# Reading the interface of a minibinder for a Knr4/Smi1-like protein

The target is a bacterial Knr4/Smi1-like domain-containing protein: MNNHSKGNNNNFLNHDICFEESWKTISVSQINEVVSDEFPGKKDYIAFYLANNGGVFTKGAYIYPDHFYEITNKDYLSIEIGSFFHIPLIEDEEDSYYTLSMERAKDRRADYSEDFENFTLFHIPFADNHADNDFWIDIQTGEIKYMDYEESYDPDDAIVVAPSFLEFCKHIQAQRR

The starting design is a 63-residue minibinder: MPPIRVVEKEIRLLKNAIKRLRERVEEVEEKSGNEELIARLKRIIEIYESHIEDREEWLKENS

Predicted structure:
Amino acid sequence: MNNHSKGNNNNFLNHDICFEESWKTISVSQINEVVSDEFPGKKDYIAFYLANNGGVFTKGAYIYPDHFYEITNKDYLSIEIGSFFHIPLIEDEEDSYYTLSMERAKDRRADYSEDFENFTLFHIPFADNHADNDFWIDIQTGEIKYMDYEESYDPDDAIVVAPSFLEFCKHIQAQRR
Amino acid sequence: MPPIRVVEKEIRLLKNAIKRLRERVEEVEEKSGNEELIARLKRIIEIYESHIEDREEWLKENS
């Protein structure tokens, strides 16, 4: 039995997680029009977005990357997640430019540099830390990466924080460590 | 326990995010008046204000 198929928030195992303000309901075909890439774990990504087109954590949300990987920099033992970007409806131009949309997040980074423009061709942004830092799915591996723009603007410095979208969501914790 | 400087930085980041969301609310009010989008943005602002209040209380107890 796949645990992420059980409930309303789909993929959050920690019952203390409070996730609100999902945007307009979106269909599989609408998701695929915007997120056309195939990638490992896309089925779980689609299942999440069918249930929750983005949203905001109201009681705190954190990922602990050392659950999955050896983490030597103490600053990254507990990383806050602020919101999941919504996928905009193609026919709604205003929707695309809303601050918390996936398309806005992608376009903003594509303008940073040639290296980031290339990065956005192979990664899908899906979440932020309430501010400028964001989380990306690597479409080749399905791994989740975090960019800390206060420390580096080099996409090669992205930190792998989870092996998949499903594992990322399952291991979100409600308290800072 | 997080360092005090990290919590102070998070407050600054949340305040900047709220400022941008308020600017976006004003833009939507002027352009379309899209009530559903405005309501969502305002609810998100309230959530971020609550996150700031939590951090300010933490600092008061731990500074």
């Amino acid at each position: 039995m796949n645990n992420h198929s059980k409930g309303n928030n789909n993929n959050f195992l920690n019952h203390d997680i409070c996730f609100e303000e999902s945007w307009k309901t979106i269909s599989v075909s609408q998701i695929n029009e915007v997120v056309s890439d195939e990638f490992p774990g896309k089925k779980d990504y689609i299942a999440f977005y069918l249930a929750n087109n983005g949203g905001v954590f109201t009681k705190g949300a954190y990922i602990y990357p050392d659950h999955f990987y050896e983490i030597t920099n103490k600053d990254y033992l507990s990383i806050e997640i602020g919101s999941f970007f919504h996928i905009p409806l193609i026919e709604d131009e205003e929707d695309s430019y809303y601050t918390l949309s996936m398309e806005r997040a992608k376009d903003r980074r594509a303008d940073y540099s040639e290296d980031f423009e290339n990065f956005t061709l192979f990664h899908i942004p899906f979440a932020d830390n309430h501010a400028d830092n964001d989380f990306w799915i690597d479409i080749q591996t399905g791994e989740i990466k975090y960019m800390d723009y206060e420390e580096s603007y080099d996409p090669d410095d992205a930190i792998v924080v989870a092996p998949s979208f499903l594992e990322f969501c399952k291991h979100i914790q409600a308290q800072r460590r | 326990m997080p360092p005090i400087r990290v919590v102070e930085k998070e407050i600054r980041l949340l305040k900047n995010a709220i400022k941008r969301l308020r600017e976006r609310v004003e833009e939507v009010e002027e352009k379309s008046g899209n009530e559903e989008l405005i309501a969502r943005l305002k609810r998100i602002i309230e959530i971020y204000e609550s996150h700031i209040e939590d951090r300010e209380e933490w600092l008061k107890e731990n500074s």

The site consists mostly of target loops, mixing nonpolar and aromatic residues (W23, V56, Y98, L100, H130, A131) with acidic ones (E21, E80, E94, D132, E150) and the basic R176. The binder lays two helices across it.

Every structure and outcome here is a computational prediction, and none comes from an assay. Each variant is compared with its parent, the best design so far.

## R20->E + I47->F

Binder R20, in helix 1, forms a salt bridge with target D132; I47, in helix 2, rests against target V56 and T58. Is this variant a weaker or stronger partner? Weaker, by prediction.

E20 pairs with target R104 instead, and F47 trades target V56 for E21. Either lost contact could explain the decline.

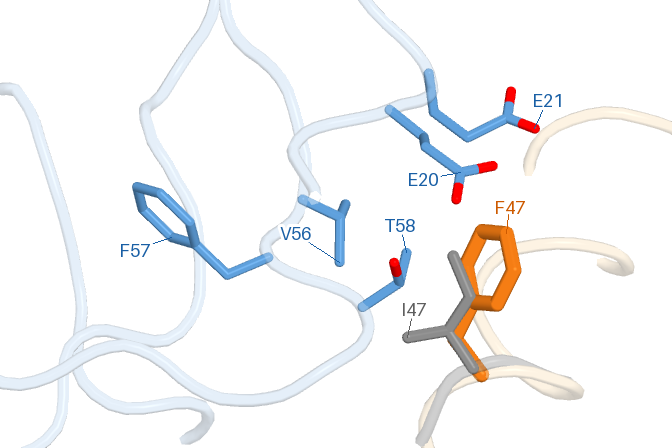
I47->F beside target E21, V56 and T58, with the old side chain gray, the new one orange and target residues blue. Here and below, any dashes link polar atoms that lie close in one sampled model; the description keeps to bonds found in a majority of the models.

## S32->D + R40->K

Binder S32 hydrogen-bonds to target E94, while R40 engages target E21, W23 and H86. In which direction does this pair push predicted binding? Downward.

K40 gains a salt bridge with target E21, but binder D32 and N34 both let go of target E94. Repulsion between the acids is plausible, though neither change is isolated.

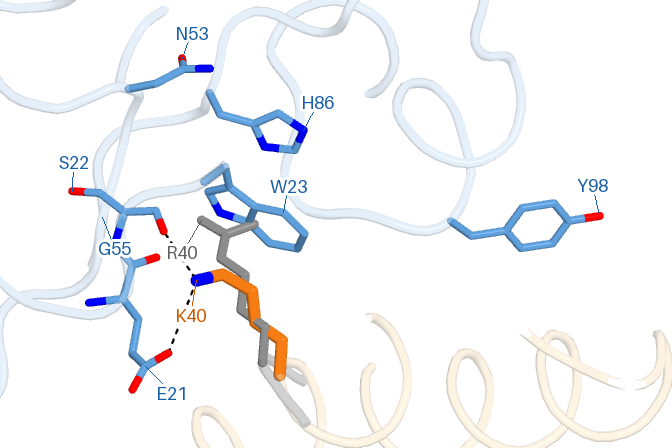
R40->K near target E21, S22, W23 and H86.

## L13->S + E36->K

Binder L13 leans on target A131, and E36 on target W23. Does this variant enhance affinity, reduce it or leave it alone? It reduces computed affinity.

S13 only grazes A131, and K36 finds no lasting partner, so lost packing at either position may be responsible.

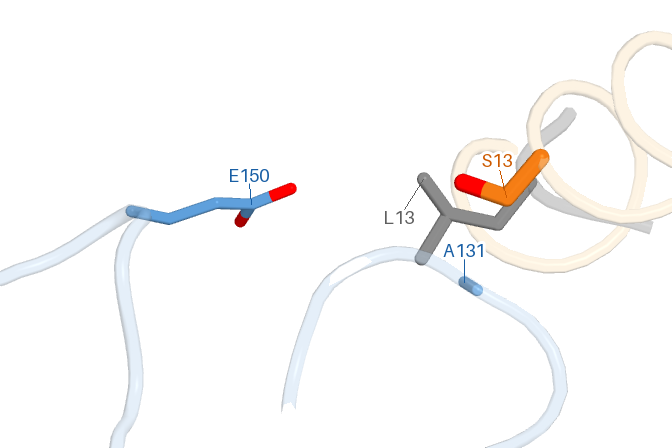
L13->S near target A131 and E150.

## H51->Y

Binder H51, in helix 2, touches target T58 and H130 and hydrogen-bonds to the backbone of target F57. Is predicted binding worse or better with tyrosine? Far worse.

Y51 keeps the F57 bond and adds one to the target's G60 backbone, but leaves H130. The larger ring probably fits poorly against this loop.

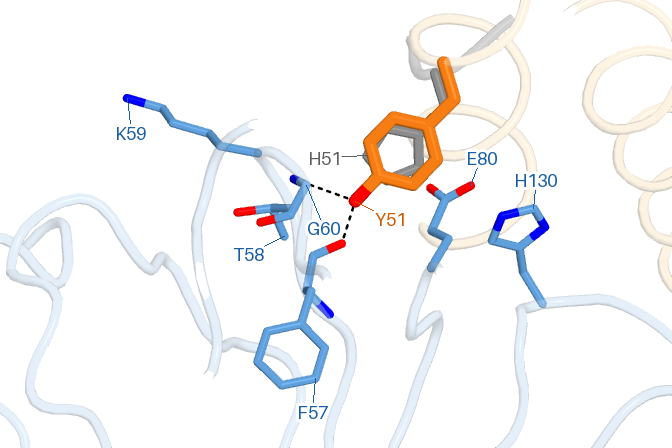
H51->Y among target F57, T58, G60 and H130.

## E36->N + L41->G

In helix 2, binder E36 meets target W23 and L41 meets target Y98. What happens if both are shortened? Predicted binding stays about level, and the parent is kept.

Both contacts fade, while binder L21 reaches target T99 and L37 gains a backbone hydrogen bond with target Y98, perhaps compensating.

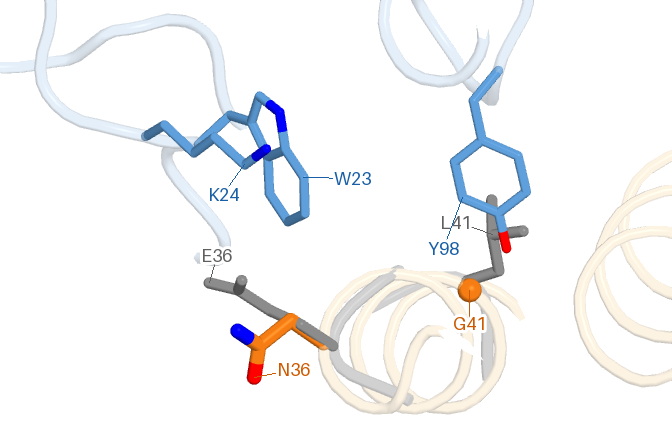
E36->N + L41->G near target W23 and Y98.

## K9->Y

Binder K9, in helix 1, lies against target E150 and forms a salt bridge with it. Does tyrosine make a weaker or stronger partner? Stronger, the prediction suggests, and this becomes the parent.

Y9 touches and hydrogen-bonds to E150, while binder L37 gains contact with target T99. A broad ring with a polar tip may suit this spot better than a flexible charge.

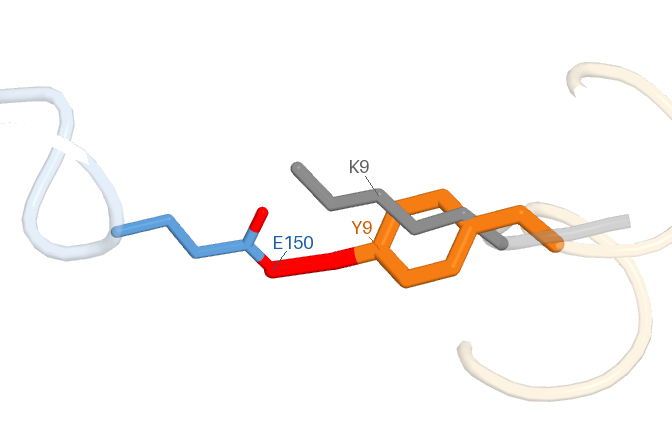
K9->Y beside target E150.

## E27->Y + R43->N

Binder E27 touches target Y98, and R43 forms a salt bridge with target E21. Which way does modelled binding move? Sharply downward.

Y27 shifts to target Y97, and N43 offers E21 only a hydrogen bond. Binder R20 and S32 lose their links to target D132 and E94, suggesting a wider disturbance from either change.

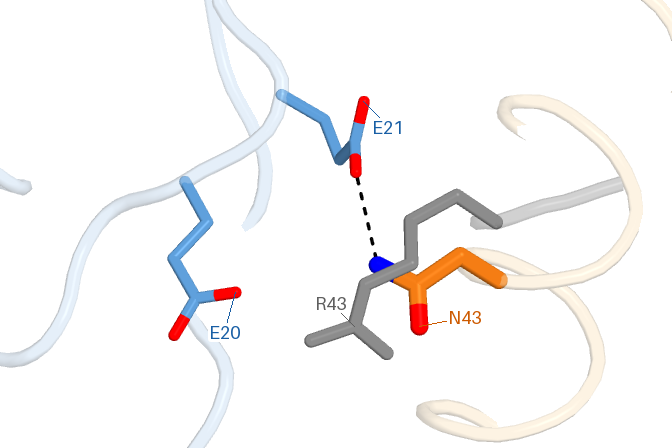
R43->N near target E20 and E21.

## H51->Y alongside Y9

In this parent, binder H51 still contacts target T58 and the F57 backbone. Is tyrosine now enhancing, reducing or neutral? It greatly reduces predicted affinity.

Y51 loses both contacts, turning to target K59, H130 and the G60 backbone. Again, the ring seems too large for histidine's place.

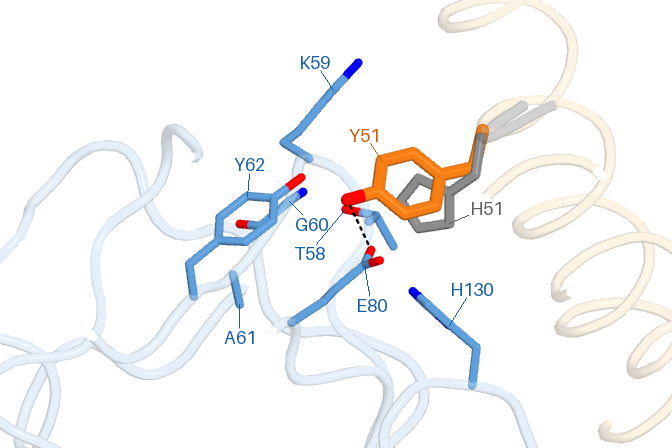
H51->Y among target T58, K59, G60 and H130.

## L14->E

Binder L14, in helix 1, sits against target H130. Is computed binding worse or better with glutamate? Much worse.

E14 retains H130 but approaches target E80, and binder I44 loses target L100. A negative charge near another acid likely costs more than new polar contacts elsewhere repay.

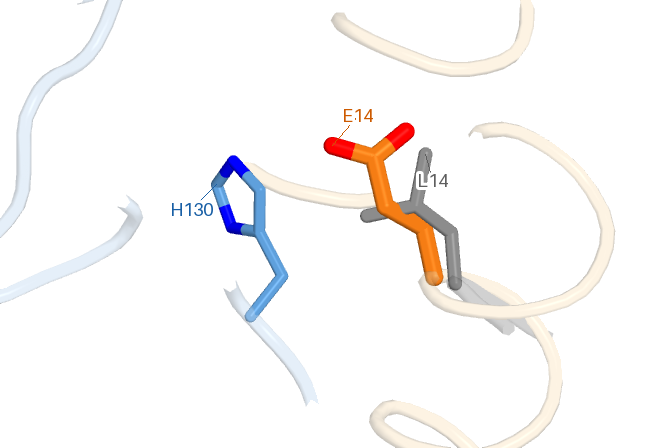
L14->E beside target H130.

## L13->D + R40->K

Binder L13 touches target A131; R40 meets target W23 and the E21 backbone. What happens when both change? Predicted binding increases, and both changes carry forward.

K40 adds a salt bridge to target E21 and a bond to the S22 backbone. D13 touches target H130 and A131 but nears the acidic E150, which pairs with binder R12 and loses its hydrogen bond to binder Y9. The new salt bridges may help, but K40 also appears in an earlier losing variant, so credit stays with the pair.

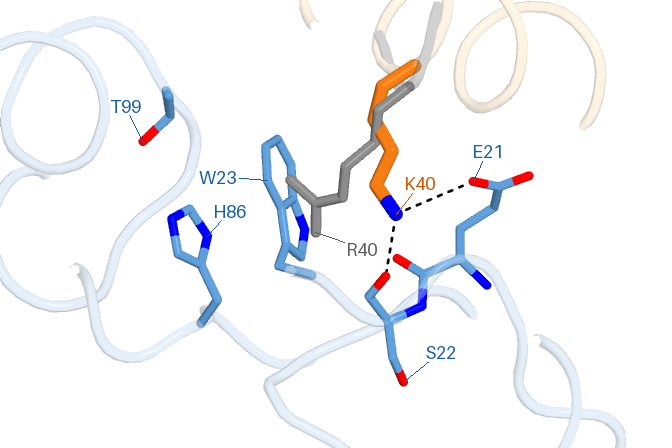
R40->K near target E21, S22 and W23.

## R24->N + R55->H

Binder R24 touches target Y98 and R104. Binder R55 bonds to target Y62 and E80, close to target R176. In which direction does this pair push modelled binding? Upward, giving a new parent.

N24 hydrogen-bonds to the Y98 backbone, and H55 to E80 and R176. Binder R5 and V6 also gain target D75. Each change removes an arginine from beside a target arginine, so eased repulsion is a reasonable explanation.

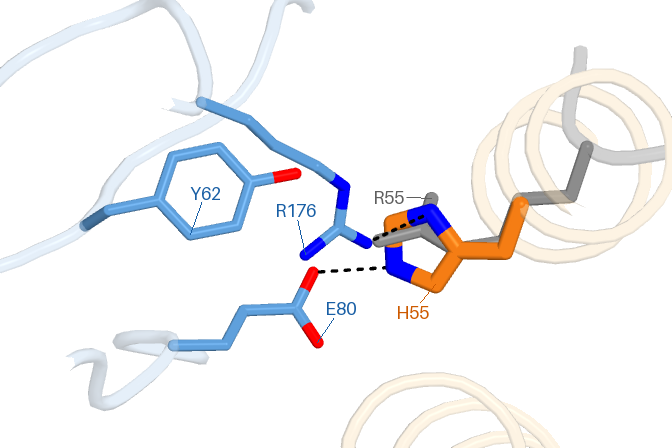
R55->H among target Y62, E80 and R176.

## E10->R + I44->K

Binder E10 forms a salt bridge with target R176 beside E80; I44 nestles against target E21, V56 and L100. Is this a weaker or stronger partner? Far weaker, as computed.

The binder adopts a different pose, with R10 paired to target D128 and K44 to target E150. Reversing one charge while charging a nonpolar contact probably undermines the original fit.

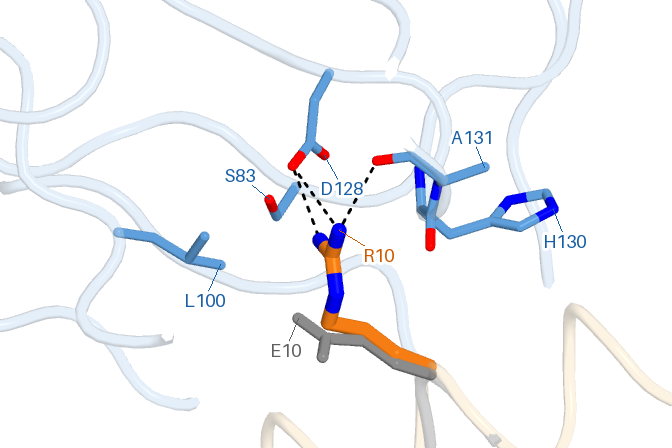
E10->R near target L100, D128, H130 and A131, with the old binder laid onto the new pose.

## M1->Y + H51->S

Binder M1 skims target R177, while H51 holds target T58 and the F57 backbone. How would you classify the effect on predicted affinity? Roughly neutral, so the parent stays.

Y1 remains peripheral, and S51 merely brushes target E80. Unless Y1 compensates, histidine's contacts seem dispensable, supporting bulk as the trouble with Y51.

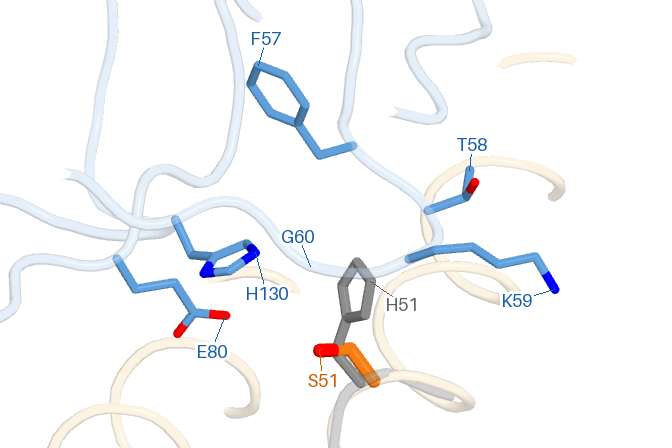
H51->S near target F57, T58 and E80.

## D13->L + H55->D

Binder D13 hydrogen-bonds to target N129 and touches A131; H55 links target E80 and R176. Is modelled binding worse or better? Worse.

L13 makes broad contact and D55 pairs with R176, but the binder loses its hold on target D75 and the Y98 backbone. Those losses may outweigh the gains.

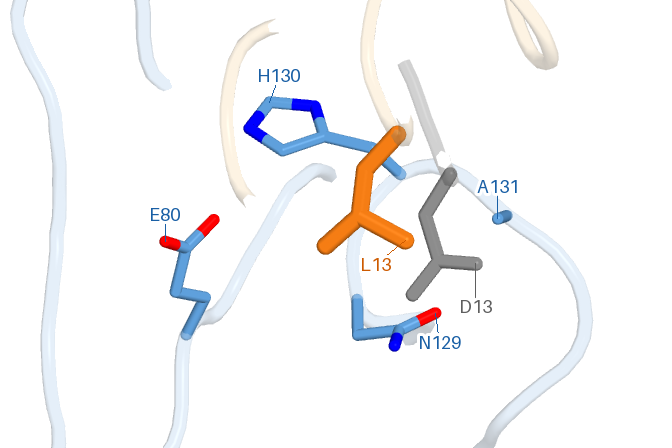
D13->L among target E80, N129, H130 and A131.

## L14->I

Binder L14 still rests on target H130. What happens with isoleucine? Expected binding hardly moves, and leucine stays.

I14 preserves the contact. Set beside the glutamate result, this suggests that nonpolar character matters more than exact branching.

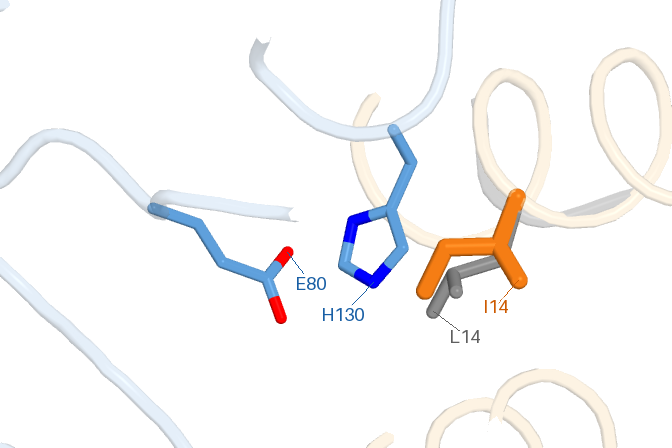
L14->I near target E80 and H130.

## L41->Y + I47->S

Binder L41 now scarcely reaches target W23 and Y98, while I47 covers target V56 and T58. Is this partner weaker or stronger? It is predicted to be weaker.

Y41 settles against W23, and S47 bonds to the T58 backbone but leaves V56. The F47 variant also loses V56, hinting that this contact matters, though neither tests it alone.

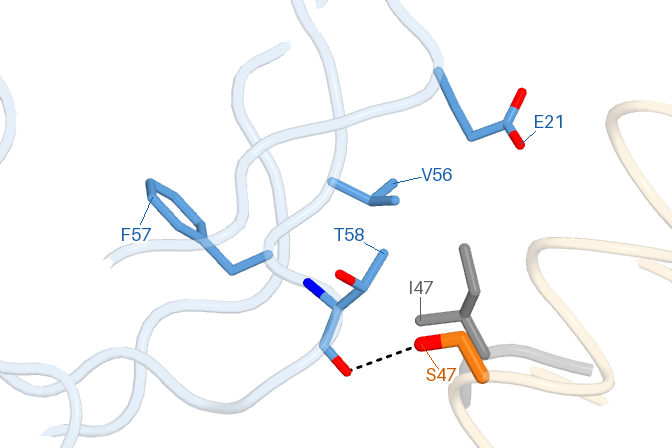
I47->S near target V56 and T58.

## V6->L + E27->R

Binder V6 contacts target D75, and E27 contacts target Y98. Where do these changes push computed binding? Essentially nowhere, so the parent stands.

L6 slips back from D75, R27 keeps Y98, and binder K31 trades Y98 for a salt bridge with target E93. Gains and losses may cancel.

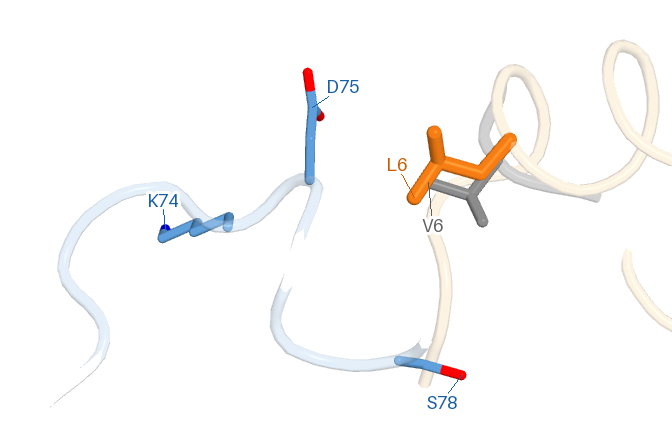
V6->L near target K74, D75 and S78.

## What this target wants

The best design carries K9->Y + L13->D + R24->N + R40->K + R55->H. It is predicted to bind far better than the start, with a confidently modelled interface.

Its sequence is: MPPIRVVEYEIRDLKNAIKRLRENVEEVEEKSGNEELIAKLKRIIEIYESHIEDHEEWLKENS

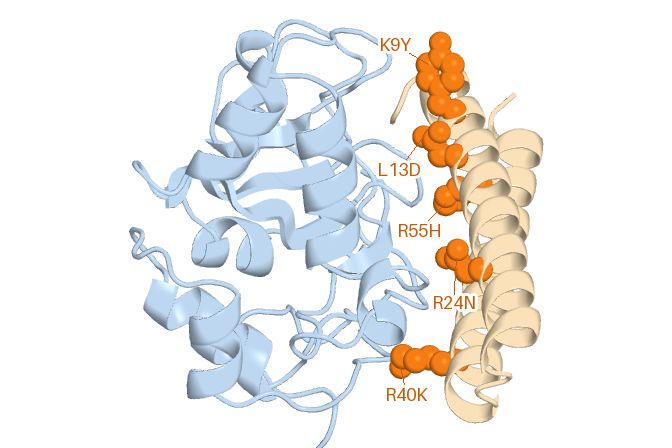
The final complex, with the target pale blue, the binder pale orange and side chains that differ from the start as orange spheres.

The predictions favor a nonpolar center: binder leucine or isoleucine at 14 against target H130, I44 against target V56 and L100, and I47 against target V56 and T58. The evidence for 44 and 47 comes only from paired changes.

Around that center, they favor matched polar groups. Binder Y9, which meets target E150 when introduced, is the only gain isolated by a single change. Binder D13 by target N129 and K40 by target E21 succeed together, as do N24 at the target's Y98 backbone and H55 between target E80 and R176. The best design also retains binder E10, S32 and R43, facing target R176, E94 and E21 respectively.

The predictions most clearly disfavor glutamate at binder position 14 and tyrosine at 51, where histidine or a smaller serine appears acceptable. More tentatively, they argue against an acid facing target E94, a charge at binder position 44, and arginines at binder positions 24 and 55. Although the site is rich in acids, the favored side chain depends on its immediate neighbors.